Editing a nanobody against an AIG2-like protein

Let's begin with the surface our nanobody covers: a short stretch of strand and loop, and, much later in the chain, a loop and helix at the C-terminus. It belongs to a gamma-glutamylcyclotransferase AIG2-like domain-containing protein from Deferribacterales. Every structure here is predicted, and every verdict on binding comes from those predictions, with nothing measured.

Here is the target, possibly one domain of the full protein: MIIFVYGTLMKGFSGHNEYLTGKEPEAKGYIKGELFHLPEGYPIAIENSVSEVYGEIYCVTEESLFRIREYEDIDEADPLYIEKAVKVYTDREVVQAAVFLASKRYEKQIREKGVPVLSGRWRDFIL

And here is the starting nanobody: QVQLVETGGGLVQPGGSLRLSCAASGFTFNTLFIGWARQVPGKGLEWVSYILRNGTIEYQDSVKGRFTISRDNAKSTVYLQMNSLKPEDTAVYYCATLEYYEYSGTYELSWGQGTQVTVSS

Modelled complex:
């Protein structure tokens, strides 16, 4: 199973240490969207054609993906993140991957409370 | 506490220039950026540009090539040079910082009082 991560699941962050322990990214790339930093200390992407959100691609087991889905709280009745298969653009190819994105329901609140990461590169923004 | 004071706003014709200044004090190691946001009439707040603590500079697409953010550490001052101004640049411009608070685990903004920029013929 292929996932794309752009926040706390990236190498060097706490989510990676817990859910992707010891794994190296298969590739780096971007999805089309806008990236925001939330006051709670994690980012969220709104999918659209406006900009790019940069991150890392991982190959994961079904067990690892199940744990990551719990971490992202996608099973709540009204979740902040939704899981969606999207195109990830890499240096060599376009790859389909599962990505955790802003629910459309919360886009207004995200734009009001979040700080846009203008480069789409959360690693640079937070470090 | 971070303290921010903006100056340099005013009335300017389209195509003109202004330079905004932000006198800044009270920064910590937990200050992630300093920069500029603007409150556009009838719209929400939008971010313009910021300097990250690692020195990286970011701009909103609509101002790239026209606006330049810079800092003078000797004067503890951040500048926004605004060239080729358009009527849509009319806004109250705020200097802002993003701070991380370890005890709460949260990221919080600090704001200046704002300075009005009006671009009108």
């Amino acid at each position: 199973m292929i996932i794309f991560v752009y926040g706390t699941l990236m190498k060097g962050f706490s989510g990676h240490n817990e859910y992707l322990t010891g794994k190296e990214p298969e590739a780096k790339g971007y999805i089309k969207g806008e990236l925001f930093h939330l006051p709670e200390g994690y980012p969220i992407a709104i999918e659209n054609s406006v900009s790019e959100v940069y991150g890392e691609i991982y190959c994961v087991t079904e067990e690892s993906l199940f744990r990551i889905r719990e971490y992202e709280d996608i099973d709540e009745a009204d979740p902040l993140y939704i899981e969606k298969a999207v195109k990830v653009y890499t240096d060599r190819e376009v790859v389909q991957a599962a990505v955790f994105l802003a629910s459309k329901r919360y886009e207004k609140q995200i734009r009001e409370k979040g700080v846009p990461v203008l480069s789409g590169r959360w690693r640079d923004f937070i470090l | 506490q971070v303290q921010l004071v903006e100056t340099g706003g005013g009335l300017v014709q389209p195509g003109g220039s202004l330079r905004l200044s932000c006198a800044a004090s009270g920064f910590t190691f937990n200050t992630l950026f300093i920069g500029w946001a603007r409150q556009v009439p009838g719209k929400g707040l939008e971010w313009v540009s910021y300097i990250l603590r690692n020195g990286t500079i970011e701009y909103q697409d609509s101002v790239k090539g026209r606006f330049t953010i810079s800092r003078d550490n000797a004067k503890s001052t951040v500048y926004l040079q605004m060239n080729s101004l358009k009527p849509e640049d009319t806004a109250v411009y705020y200097c802002a910082t993003l701070e991380y608070y370890e005890y709460s685990g949260t990221y919080e903004l600090s704001w200046g009082q704002g300075t009005q920029v009006t671009v009108s013929s």

Numbering runs sequentially along each chain, without an antibody scheme. From CDR3, the nanobody's Tyr107 reaches the target's His37, Pro39, Gly41 and Ile126. CDR2 makes hydrogen bonds near the target's C-terminus, and side chains from all three CDRs gather around target Phe125. We'll call the best design so far the template, and each candidate is made from it and compared with it. The edits are always in the nanobody.

1. We start in CDR3 with T106L, where the threonine only grazes the target's Pro39. The calculation favors this candidate, and it becomes the template. Leu106 rests against target Glu40, so the longer side chain probably reaches a part of the loop that threonine cannot.

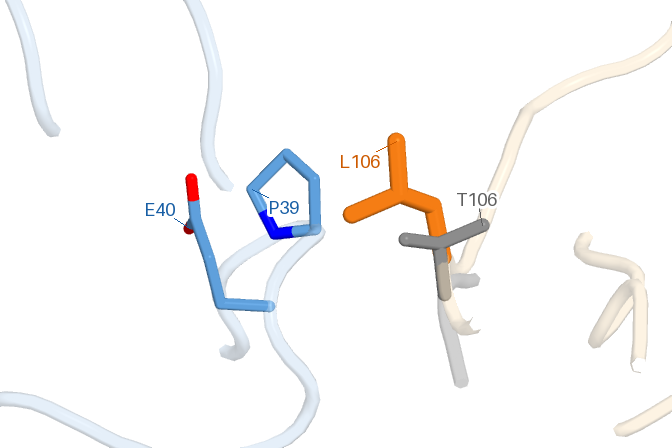
T106L beside target Pro39 and Glu40, with the old side chain in gray, the new one in orange and target residues in blue. Dashes in these pictures mark polar contacts in a single prediction; the text follows the consensus of the predictions, so the two can differ.

2. Now take E58L, in CDR2. Glu58 lies against the target's Leu118 and Ser119, hydrogen-bonding to both backbones and to the serine side chain. The result is a far poorer predicted binder, and we keep the glutamate. The nanobody can no longer be placed reliably, plausibly because a leucine side chain makes no hydrogen bonds.

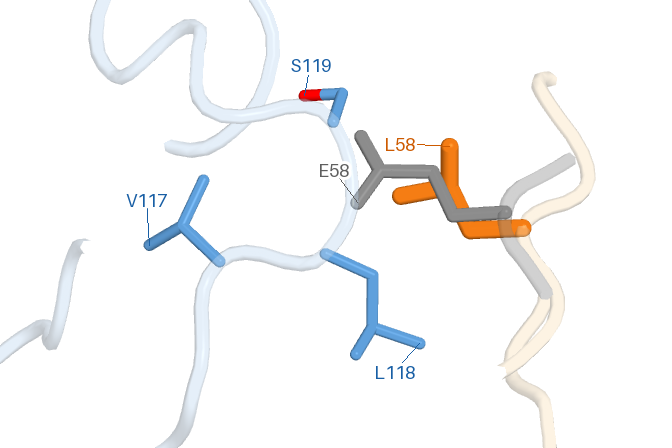
E58L with target Val117, Leu118 and Ser119.

3. L109I moves the branch point of a CDR3 side chain that sits against target Val115. The prediction is essentially unchanged, so the template stays. Isoleucine touches the same valine, which suggests that this contact tolerates either shape.

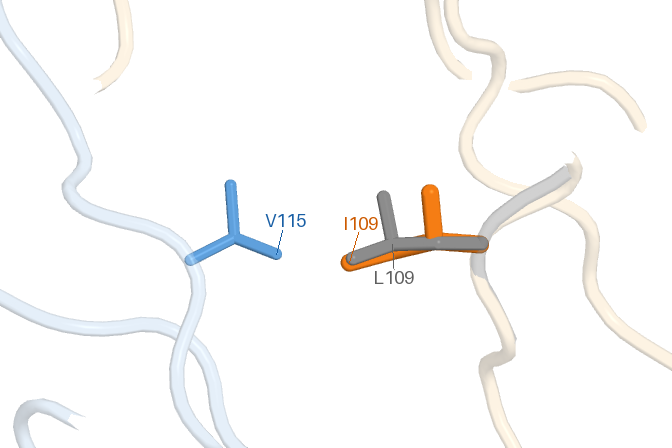
L109I next to target Val115.

4. What about Y50L? In CDR2, Tyr50 hydrogen-bonds to the target backbone at Pro116 and Leu118, and leans on Leu118 and Phe125. This edit is strongly disfavored by the calculation and is dropped. We get no trustworthy pose to inspect, but leucine lacks both the ring and the hydroxyl, and either loss could matter.

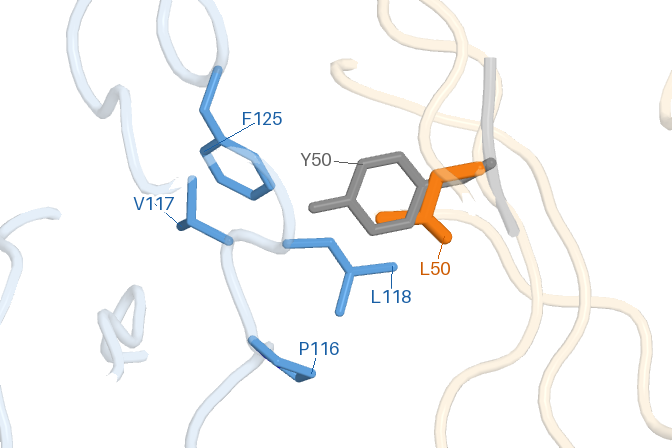
Y50L among target Pro116, Val117, Leu118 and Phe125.

5. With L106Y, we return to the leucine that meets target Glu40. The modelled interface deteriorates, and Leu106 stays. Notice that tyrosine touches both Pro39 and Glu40 on the target, so the contacts alone don't explain the result. Perhaps the rigid ring fits this loop less comfortably.

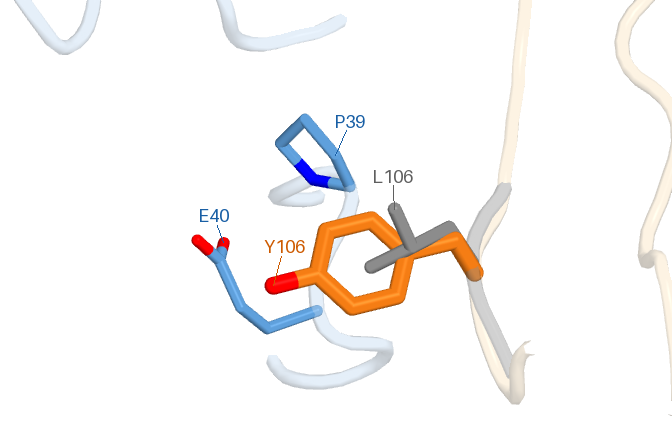
L106Y alongside target Pro39 and Glu40.

6. Next comes L98F, in CDR3, where the template's leucine contacts the target's Val115 and Phe125. We get a poorer predicted binder and set it aside. Phenylalanine keeps both partners and adds target His37. No lost contact accounts for this outcome, though the extra bulk may crowd the site.

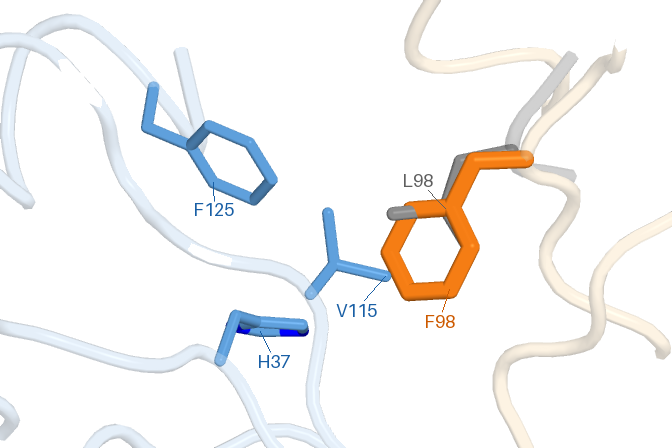
L98F with target His37, Val115 and Phe125.

7. E58K reverses the charge of the glutamate that hydrogen-bonds to target Leu118 and Ser119. The calculation disfavors it by a wide margin, leaving the template as it is. As with leucine, no dependable pose emerges. Neither replacement side chain can accept a hydrogen bond, which may be what this target loop needs.

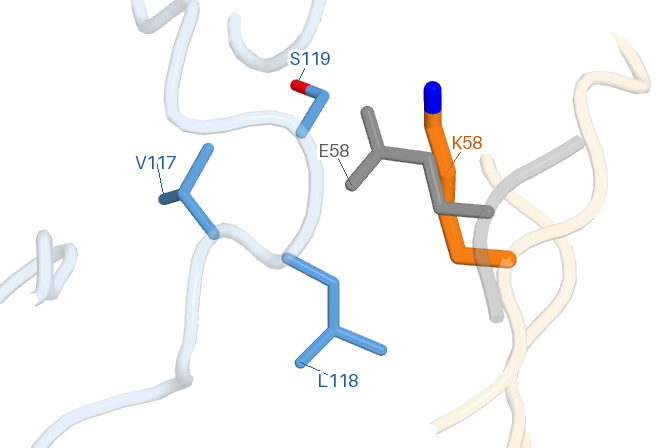
E58K near target Val117, Leu118 and Ser119.

8. Over in CDR1, F33L replaces a ring that lies against the target's Val115 and Phe125. Here the modelled interface improves, and the template now carries F33L+T106L. Leu33 keeps the contact with Phe125 and gives up Val115. The contacts offer no obvious reason for the gain, but a smaller side chain may settle more easily beside the target's ring.

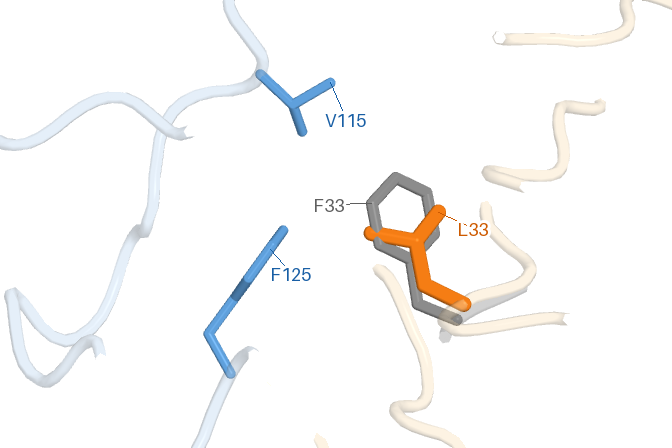
F33L beside target Val115 and Phe125.

9. T56V swaps a hydroxyl for a methyl at a CDR2 position with no consistent target contact. The calculation has no real preference, and we retain threonine. Valine finds no lasting partner either, presumably the reason so little changes.

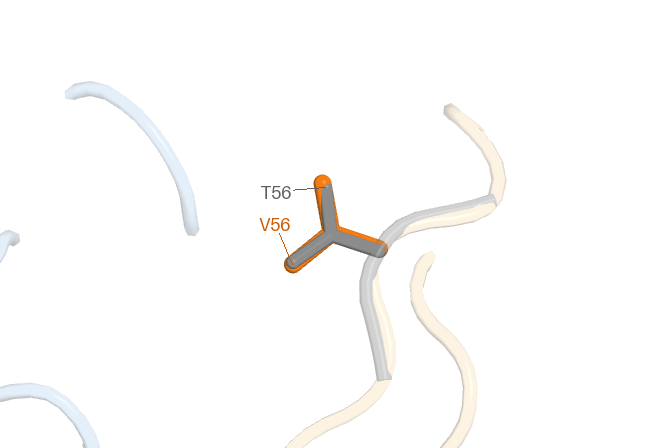
T56V, with no target residue near enough to draw.

10. Consider Y107V. The tyrosine nestles against the target's His37, Pro39, Gly41 and Ile126, and its backbone hydrogen-bonds to that of Pro39. The modelled interface deteriorates sharply, so Tyr107 remains. Valine preserves the backbone bond and still meets His37 and Pro39, but loses Gly41 and Ile126. It seems to take a large side chain to bridge the two stretches of the target.

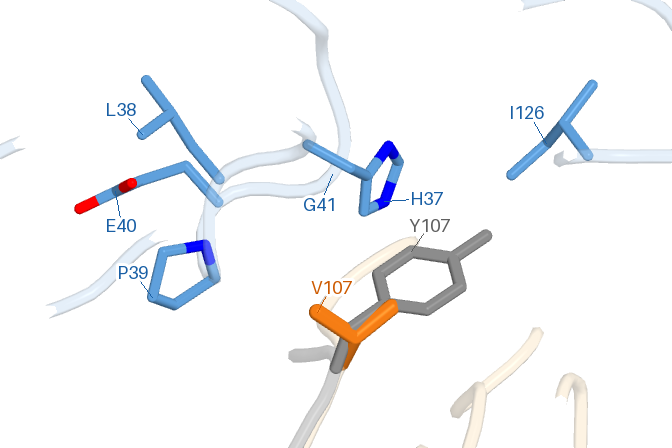
Y107V with target His37 through Gly41, and Ile126.

11. Now two edits together, E58H+L98F. Glu58 bonds to the target's Leu118 and Ser119, while Leu98 touches its Val115 and Phe125. This is a much poorer predicted binder, and neither edit goes forward. His58 keeps a contact with Leu118 but none of the hydrogen bonds, and Phe98 trades target Phe125 for His37. Elsewhere, the nanobody's Arg53 and Tyr107 lose their interactions with target Ile126, although its Leu32 picks up Phe125 and its Leu106 picks up Pro39. The interface appears to shift, and since L98F is disfavored on its own, we cannot pin everything on the histidine.

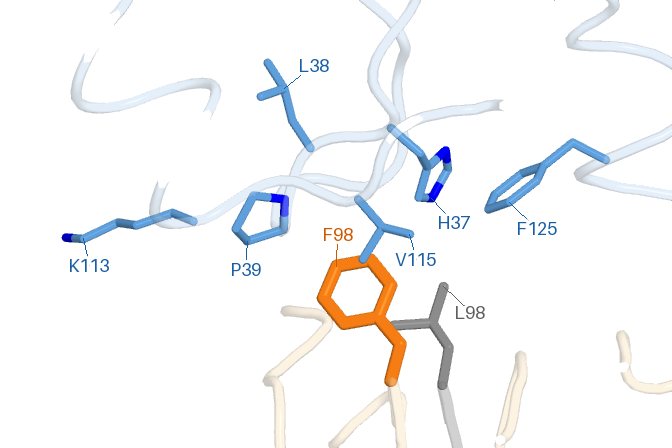
The L98F edit of E58H+L98F, with target residues including His37, Val115 and Phe125.

12. Y50F+L52F changes two CDR2 residues that both touch target Phe125, with Tyr50 also bonding to the target backbone at Pro116 and Leu118. The pair is heavily disfavored by the calculation, and the template stands. The nanobody's placement becomes uncertain. Losing the hydroxyl could be responsible, but so could the added bulk at position 52, and this candidate cannot separate them.

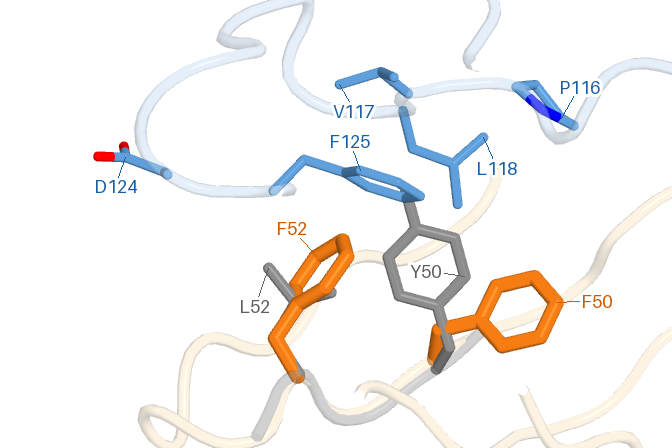
Y50F+L52F laid onto the template's pose, with target Pro116, Val117, Leu118, Asp124 and Phe125.

13. Y50R puts a flexible, charged side chain in place of that same tyrosine, the partner of target Pro116, Leu118 and Phe125. Predicted binding is far poorer, so we hold on to Tyr50. Arginine makes no stable contact with the target, and the nanobody's Leu52 loses Phe125 too. Being able to donate hydrogen bonds is apparently not enough; tyrosine's ring probably positions the donor while supplying a nonpolar face.

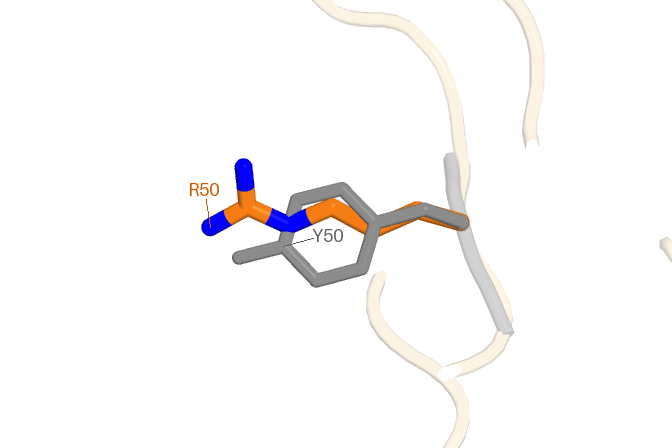
Y50R, with the template laid onto the new pose and no target residue close enough to show.

14. Y59F removes the hydroxyl from a CDR2 tyrosine that just brushes target Leu118. The modelled interface holds level, and the edit is not adopted. Phenylalanine makes the same glancing contact, so the hydroxyl likely contributes little there.

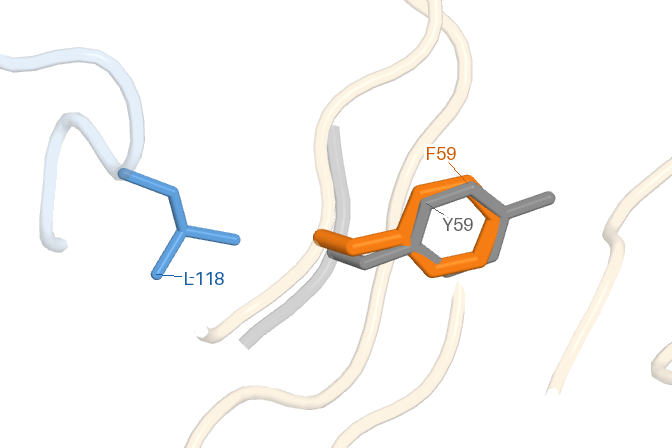
Y59F next to target Leu118.

15. In N54S+L109V, both side chains get smaller. Asn54, in CDR2, hardly reaches target Asp124, while Leu109 rests on target Val115. The candidate is a better predicted binder and becomes the template. Ser54 has no persistent target contact, and Val109 only skims Val115. The contacts therefore leave the gain unexplained, and we cannot credit either edit alone.

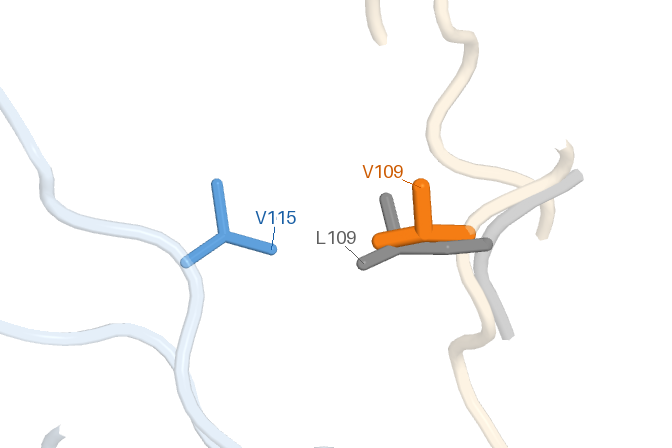
The L109V edit of N54S+L109V, beside target Val115.

That makes F33L+N54S+T106L+L109V our best design overall. It is a far better predicted binder than the starting nanobody, and its interface is modelled with confidence.

Here is its sequence: QVQLVETGGGLVQPGGSLRLSCAASGFTFNTLLIGWARQVPGKGLEWVSYILRSGTIEYQDSVKGRFTISRDNAKSTVYLQMNSLKPEDTAVYYCATLEYYEYSGLYEVSWGQGTQVTVSS

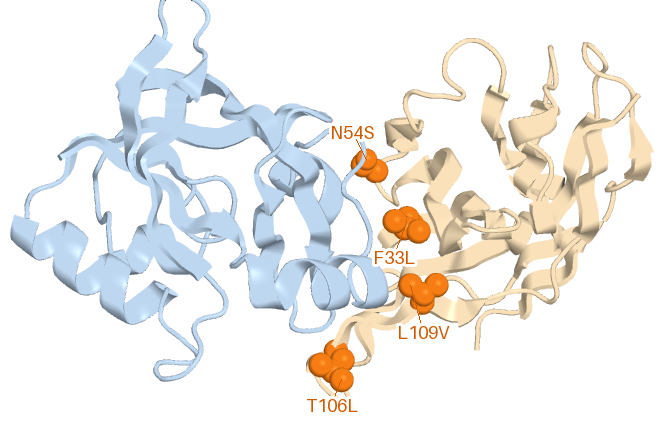
The whole final complex, with the target in pale blue, the nanobody in pale orange and the side chains of F33L+N54S+T106L+L109V as orange spheres.

So what does this target want from a binder? The predictions favor keeping three nanobody anchors: Tyr50, with its ring and its hydrogen bonds to the target backbone at Pro116 and Leu118; Glu58, as a hydrogen-bond acceptor for target Ser119; and Tyr107, long enough to span from target Pro39 to Ile126. Around target Phe125, they prefer leucine to phenylalanine at nanobody positions 33 and 98, with Leu52 completing the cluster. The nanobody's Trp47 covers target Val115 and Pro116, and its Arg53 bonds to the backbone of target Ile126 and Leu127, though no candidate tests either.

At the margins, the calculation prefers leucine to threonine or tyrosine at nanobody position 106, even though it is not among the final design's main contacts. It also favors Ser54 and Val109 as a pair, and is indifferent to the conservative edits at 56 and 59. What the predictions advise against is replacing the anchors, or putting aromatic rings at 98 and 106, where touching more of the target gives a poorer modelled interface.